User: The target is a YdeI/OmpD-associated family protein from Chitinophagaceae.

Target sequence: MEKPIFNKKVKLEKFDGKGGWTFARLKGIKVPRSKGFGWMKVKGSIDGYVFPTYSLMPMKDGEMFFAVKKEIRKQIKREAGDTVHITLYINTDPVEVPVEFLECLRDEPIAHKNFFAFSDAVQKQYIDWISDAKKEETRISRMASAVEKIAQNKLLT

Starting minibinder: GPRYEKLKEKFYNLQELIMKTDDKKKAVKSLARLVREMAESGLFSQDQISDANEAVDAFEDLID

A model of the two together, with the target as the first chain:
């Protein structure tokens, strides 16, 4: 059974300013060390509203914030000043690698090893780049180029 | 270097502005422009640029 990285009651706050968002401060949240700016995807619930994916916002001091969308606030009937129960898990759903691309990677063992050693974000960047091709010939060319770059342990530029 | 730190500081400041301003669309467009500049600079890792692009996407999703 997955262990939550956060499971607490939190009082909702609002950022100062005319357009201030409603948010929860996630004090004590257990986060993995970030290789980037600290943005992370989670899954979980807020007052029984279940979300399969949600982005947590890192602040400059490292504190993590949950900005509560208007549609969620309407459904749970909560606003700033109210206390909510938030349960979060790291979103570890695997990056889906298209079968054709996986076959290309298997044909080049060094690329296969390097690709799966990259972070999920880097893997997704390569996959999205390949999938964004409008023509099949371009998509095939991008797969070949990706395998070559990955074999050299290079990132998509 | 000083350019790296300046761009990184701008990223955090613009992120914070988005949370407070009532003109969020304009601020998010400014963030997207900044992230493009960061990527073109070559000063940031691919993980940093990926996170920065995720931030833009997340903010676009959160705009009411």
């Amino acid at each position: 059974m997955e262990k939550p990285i956060f499971n607490k009651k939190v009082k909702l706050e609002k950022f100062d300013g005319k357009g201030g968002w409603t948010f929860a401060r996630l004090k004590g949240i257990k986060v993995p060390r970030s290789k980037g700016f600290g943005w992370m995807k989670v899954k979980g619930s807020i007052d029984g509203y279940v979300f399969p994916t949600y982005s947590l916002m890192p602040m400059k001091d490292g504190e993590m914030f949950f900005a509560v969308k208007k549609e969620i606030r309407k459904q749970i009937k909560r606003e700033a000043g109210d206390t909510v129960h938030i349960t979060l898990y790291i979103n570890t759903d695997p990056v889906e690698v298209p079968v054709e691309f996986l076959e290309c990677l298997r044909d080049e063992p060094i690329a296969h090893k390097n690709f799966f050693a990259f972070s999920d974000a880097v893997q997704k960047q390569y996959i999205d780049w390949i999938s964004d091709a409008k023509k099949e010939e371009t998509r095939i060319s991008r797969m070949a180029s990706a395998v070559e770059k990955i074999a050299q342990n290079k990132l998509l530029t | 270097g000083p350019r790296y730190e300046k761009l990184k500081e701008k990223f955090y400041n613009l992120q914070e502005l988005i949370m407070k301003t009532d003109d969020k669309k304009k601020a998010v467009k400014s963030l997207a422009r900044l992230v493009r500049e960061m990527a073109e600079s070559g000063l940031f890792s691919q993980d940093q640029i990926s996170d920065a692009n995720e931030a833009v996407d997340a903010f676009e999703d959160l705009i009411d």

Reply: The structures and outcomes that follow are a model's predictions, plausible but untested by experiment.

User: What do K8V and M19I in the binder's first helix do, together with K24W in its second?

Reply: Predicted affinity decreases, so the starting design remains the template. V8 still meets target F37, but I19 loses methionine's reach to target M59. W24 gives up lysine's hydrogen bond to the target's G19 backbone and its contact with W21. Either loss could contribute.

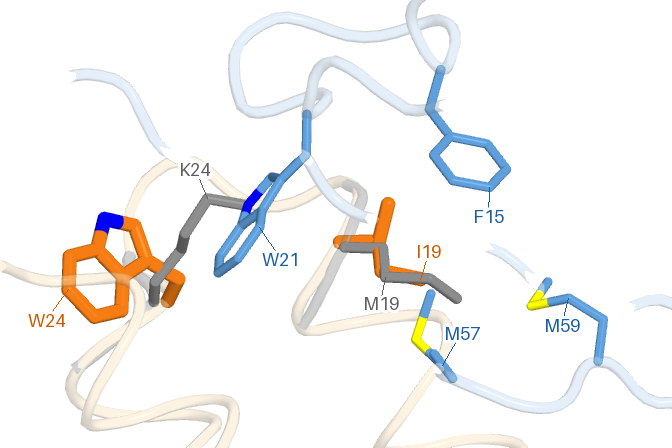
M19I and K24W near target F15, W21, M57 and M59, with old side chains gray, new ones orange and target residues blue. The close-ups each come from a single predicted structure, whose polar contacts are dashed; the description keeps to bonds found in a majority of the models.

User: What about Y12F in helix 1, with N53Q and D57N in helix 3?

Reply: This design comes out ahead in the prediction and becomes the template. F12 keeps target F37 while letting go of K60. Positions 53 and 57, previously unengaged, now reach a target helix: the longer Q53 touches A121 and V122, and N57 hydrogen-bonds to the A121 backbone. An amide can donate that bond, whereas aspartate cannot.

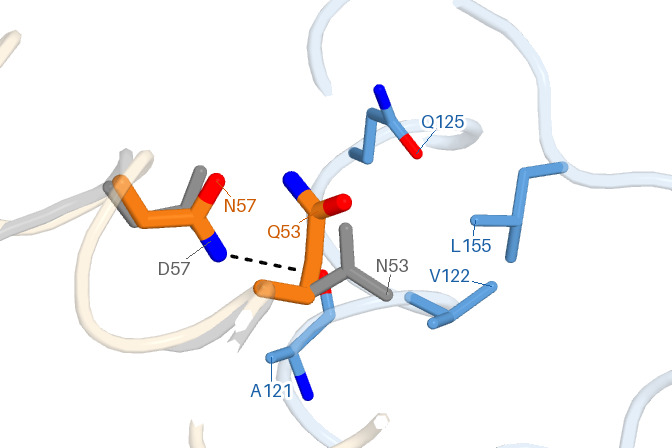
N53Q and D57N near target A121, V122 and Q125.

User: And K20Q, F44L and L62N?

Reply: The calculation disfavors them. Q20, ending helix 1, adds contact with target F15 and D16, and L44, in a loop, retains F37. In helix 3, N62 hydrogen-bonds to target K69 but loses leucine's contact with A67, possibly a poor exchange for nonpolar packing.

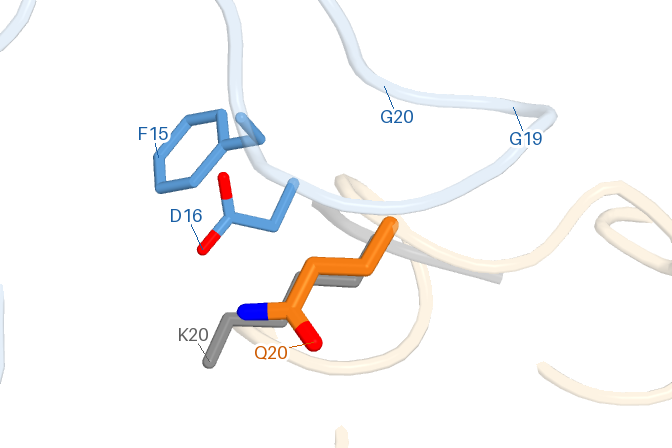
K20Q near target F15, D16, G19 and G20.

User: How does F12R fare alone?

Reply: It is predicted to bind more weakly. Phenylalanine rests against target F37, while the charged arginine finds no lasting partner, suggesting that the ring contact matters.

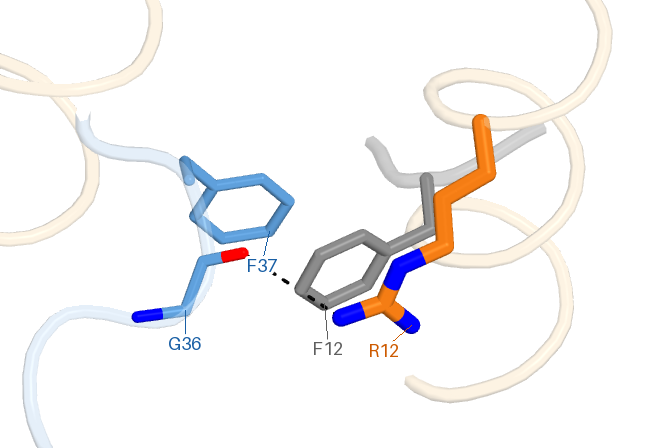
F12R near target G36 and F37.

User: Suppose we combine F12Y, D22N and Q48F?

Reply: Predicted affinity decreases sharply. Y12 regains target K60, but neutral N22, in the first loop, loses the salt bridge to target K18. In helix 3, F48 touches target G36 and F37 as glutamine does, yet binder K8 and F44 lose F37, perhaps because the added ring disturbs packing there.

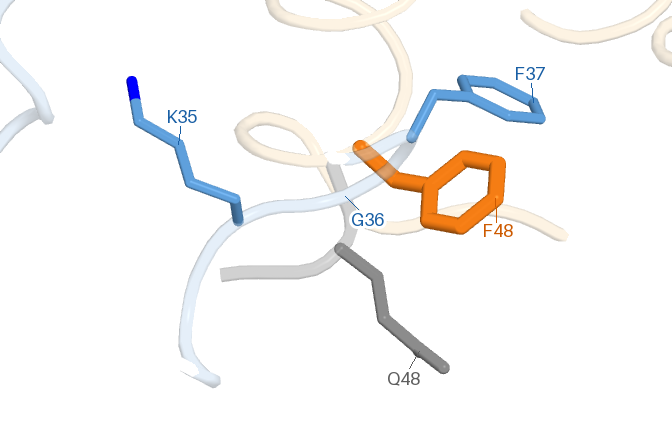
Q48F near target K35, G36 and F37.

User: What happens with Q15F, Q46Y and F59V?

Reply: The design falls far behind in the prediction. The binder's new F15, in helix 1, reaches target W21, W39, M57 and F65 but cannot keep glutamine's hydrogen bond to W39. In helix 3, previously unengaged position 46 gains target F118 and N153 to L155, while the smaller V59 loses W39 and M57. The gains apparently fail to offset the losses around W39.

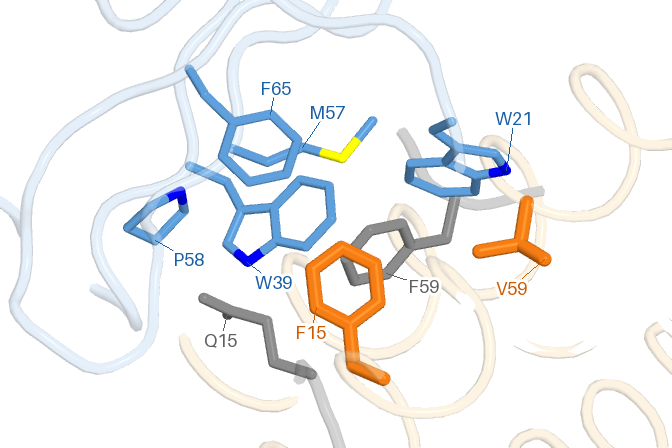
Q15F and F59V near target W21, W39 and M57.

User: How about K24T, A55L and A58E?

Reply: These are strongly disfavored by the calculation. T24 loses target G19 and W21. In helix 3, L55 adds target M57, and E58 trades W39 for a salt bridge with K69. Binder Q15 also loses its hydrogen bond to W39, so replacing both small alanines may upset the fit around that ring.

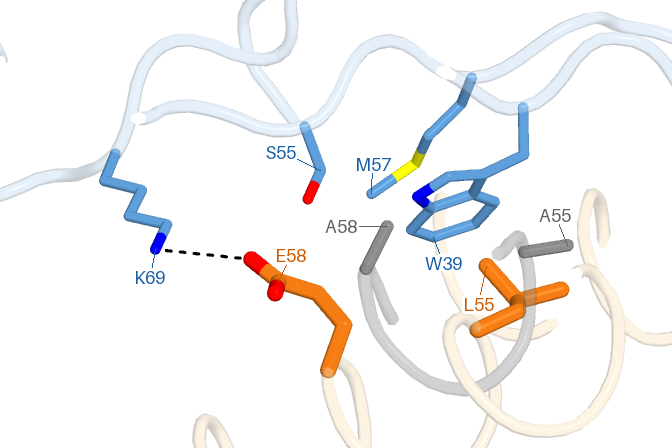
A58E and A55L near target W39, M57 and K69.

User: And D22E, A39R and S50D?

Reply: Predicted affinity increases, making this the template. E22 still touches target K18, though without the salt bridge. R39, in helix 2, keeps target L155 and extends to hydrogen-bond with the T157 backbone. D50, in helix 3, preserves serine's hydrogen bond to target S119 and adds close contact. Binder D61 also pairs with target K124. No single substitution can take the credit.

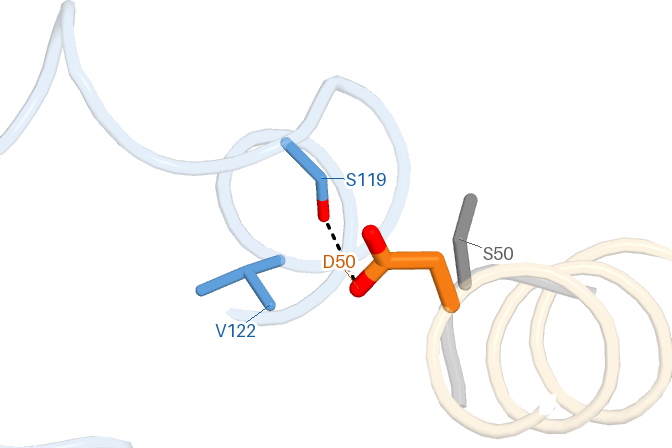
S50D near target S119 and V122.

User: Does Q53L matter?

Reply: Predicted affinity is essentially unchanged, and the template stays. Glutamine lies against target A121 and Q125, whereas leucine only grazes them and V122. A new hydrogen bond from binder N57 to Q125 may compensate.

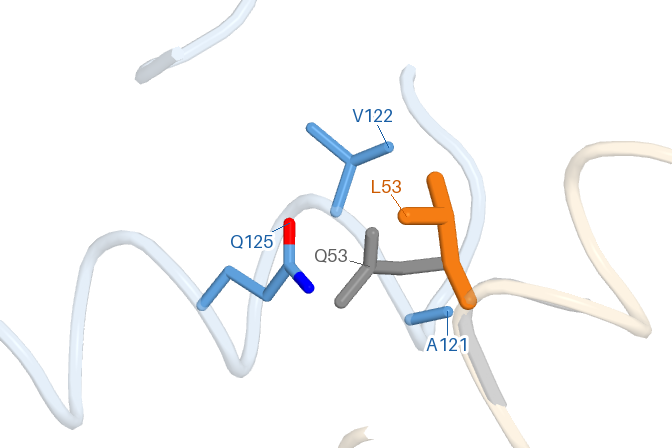
Q53L near target A121, V122 and Q125.

User: What of D47N, Q48H and N57D, all in helix 3?

Reply: The design is predicted to bind much more weakly. N47 loses target K35, whose positive charge should suit aspartate. H48 gains a hydrogen bond to the K35 backbone and keeps F37, but D57 loses both the bond to target A121 and the contact with K124.

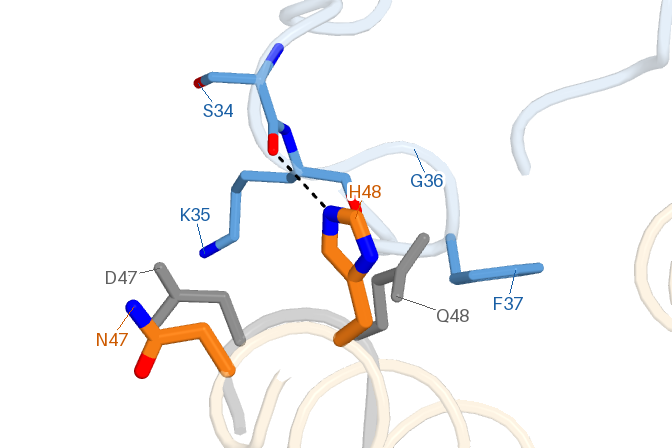
Q48H and D47N near target K35, G36 and F37.

User: And I18Y, D50L and N57Q?

Reply: They come out behind in the prediction. Y18, in helix 1, loses isoleucine's contact with target W21. L50 exchanges the hydrogen bond to target S119 for contact with V122. Q57 keeps an amide yet loses A121 and K124, hinting that length matters too.

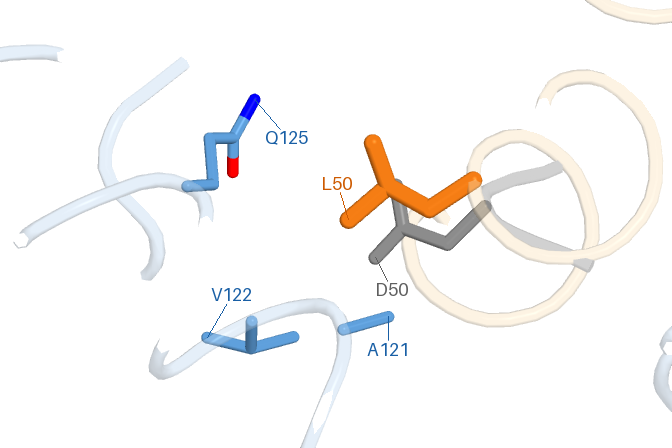
D50L near target A121, V122 and Q125.

User: What does Q53V do?

Reply: The prediction puts it about level, so Q53 stays. Valine retains target A121 and Q125 and adds V122. As with leucine, a nonpolar side chain here brings no clear advantage.

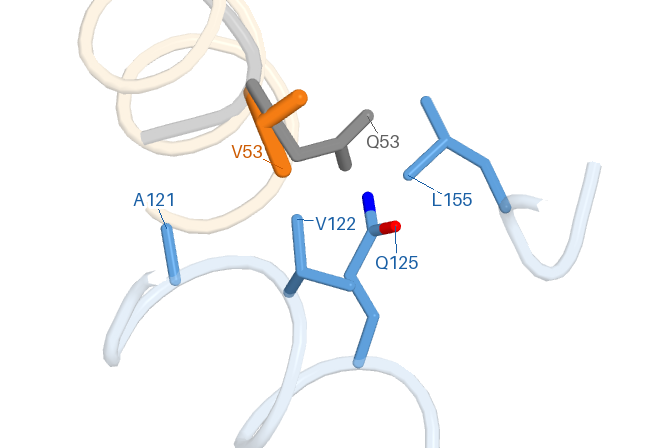
Q53V near target A121, V122 and Q125.

User: How about N57Y by itself?

Reply: Predicted affinity decreases. Tyrosine still touches target K124 but loses the hydrogen bond to the A121 backbone. Aspartate and glutamine lack it too, which suggests that asparagine's short amide fits this spot.

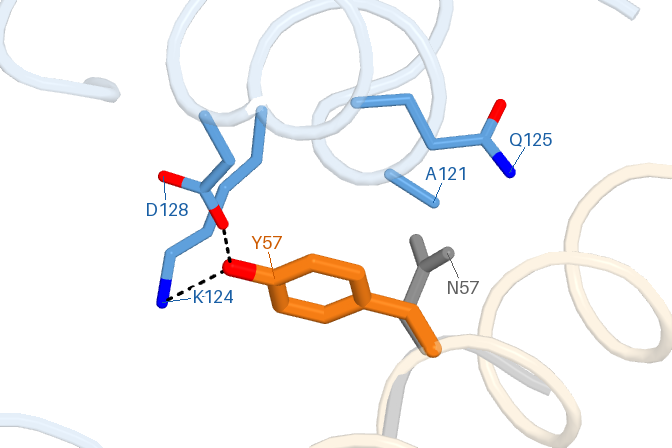
N57Y near target A121, K124, Q125 and D128.

User: What follows from K20Y, R39V and A55M?

Reply: The calculation disfavors this combination. Y20 adds target D16 but loses the backbone hydrogen bond with G19, and the short V39 reaches neither L155 nor T157. M55 extends from target W39 to M57 and P58, while binder Q15 loses W39, again hinting at crowding.

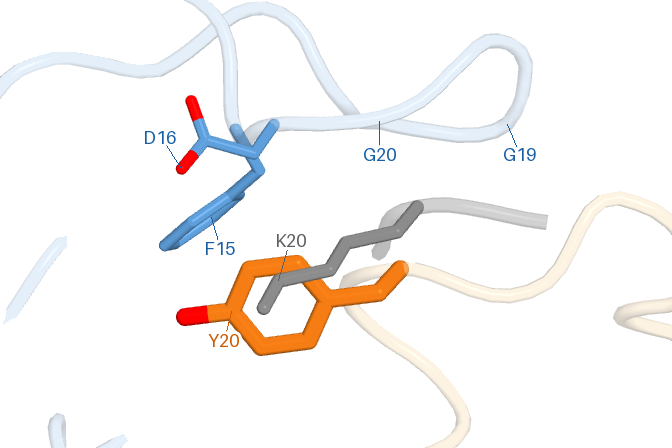
K20Y near target F15, D16, G19 and G20.

User: And D64N, at the binder's C-terminus?

Reply: Predicted affinity hardly moves, and the template is kept. Aspartate only brushes target K69 and asparagine has no stable contact, so little seems to depend on this charge.

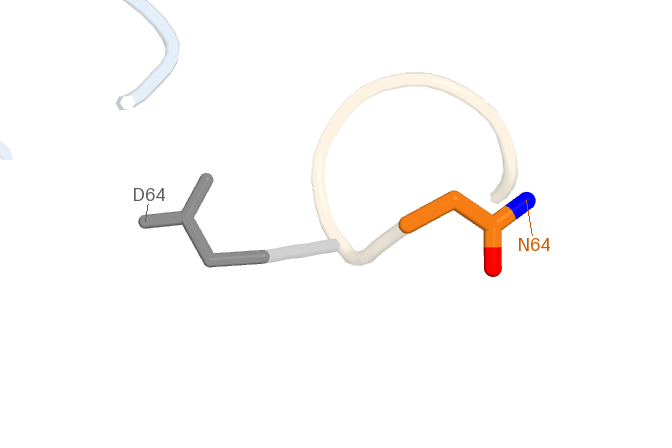
D64N, with no target residue close enough to be drawn.

User: What about E16I in helix 1?

Reply: It is predicted to bind more tightly and becomes the template. Glutamate has no steady partner, whereas isoleucine nestles against target F15 and M59. Covering this nonpolar patch probably explains the gain, which comes from one substitution alone.

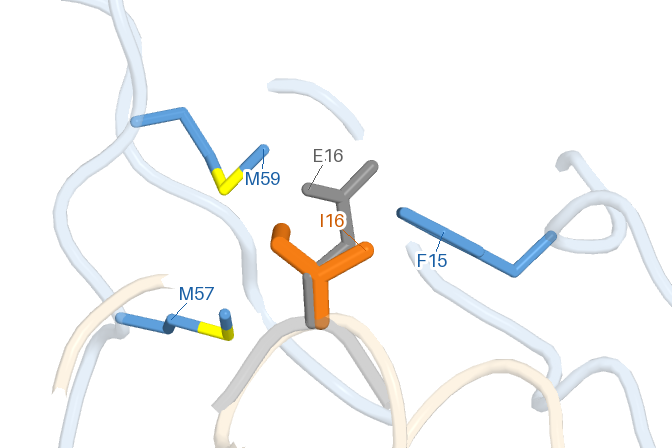
E16I near target F15, M57 and M59.

User: And Q15L, K20E and D61N?

Reply: Predicted affinity decreases substantially. L15 touches target W39 but cannot hydrogen-bond to it. E20 loses the backbone bonds with target G19 and G20, along with contact with D16, which may repel it. In helix 3, N61 removes a negative charge near target D128 but sacrifices the salt bridge with K124.

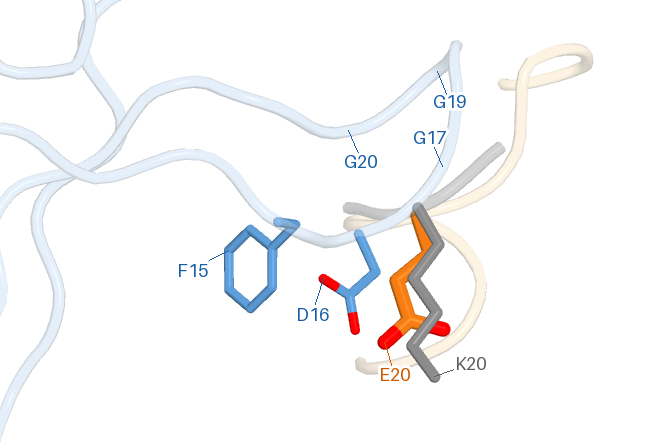
K20E near target F15, D16, G19 and G20.

User: Which design is best overall, and what does this target want?

Reply: The template carrying Y12F, E16I, D22E, A39R, S50D, N53Q and D57N comes out far ahead of the start in the prediction, with a confidently modelled interface.

Final sequence: GPRYEKLKEKFFNLQILIMKTEDKKKAVKSLARLVREMRESGLFSQDQIDDAQEAVNAFEDLID

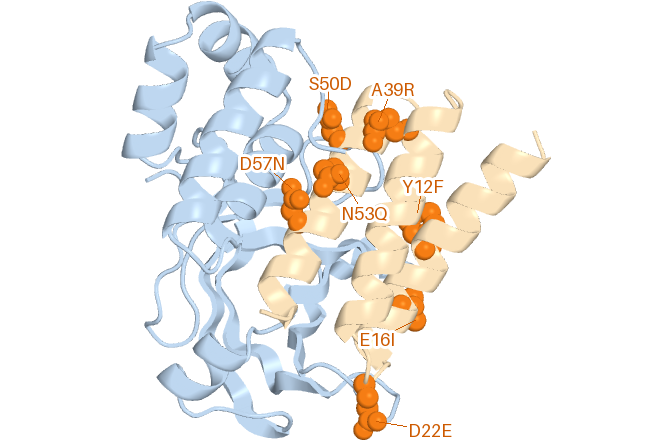
The final complex, with the target pale blue, the binder pale orange and side chains that differ from the start as orange spheres.

The predictions favor nonpolar cover for the target's aromatic residues and methionines: binder F12 against F37, I16 against F15 and M59, M19 against W21 and M57, F59 against W39 and M57, and L62 against W21 and A67. Small alanines at binder positions 55 and 58 appear to leave room for target W39.

They also favor well-placed hydrogen bonds: binder Q15 to target W39, D50 to S119, and K20, K24, R39, D51 and N57 to the target backbone, plus a salt bridge from binder D61 to K124. Binder positions 53 and 64 tolerate the substitutions tried.

Single substitutions give the clearest guidance, favoring isoleucine at 16 and arguing against arginine at 12 or tyrosine at 57. Combined substitutions suggest, less certainly, avoiding bulk at 48, 55 and 58, a smaller residue at 59, and nonpolar replacements for Q15, even when they add contacts.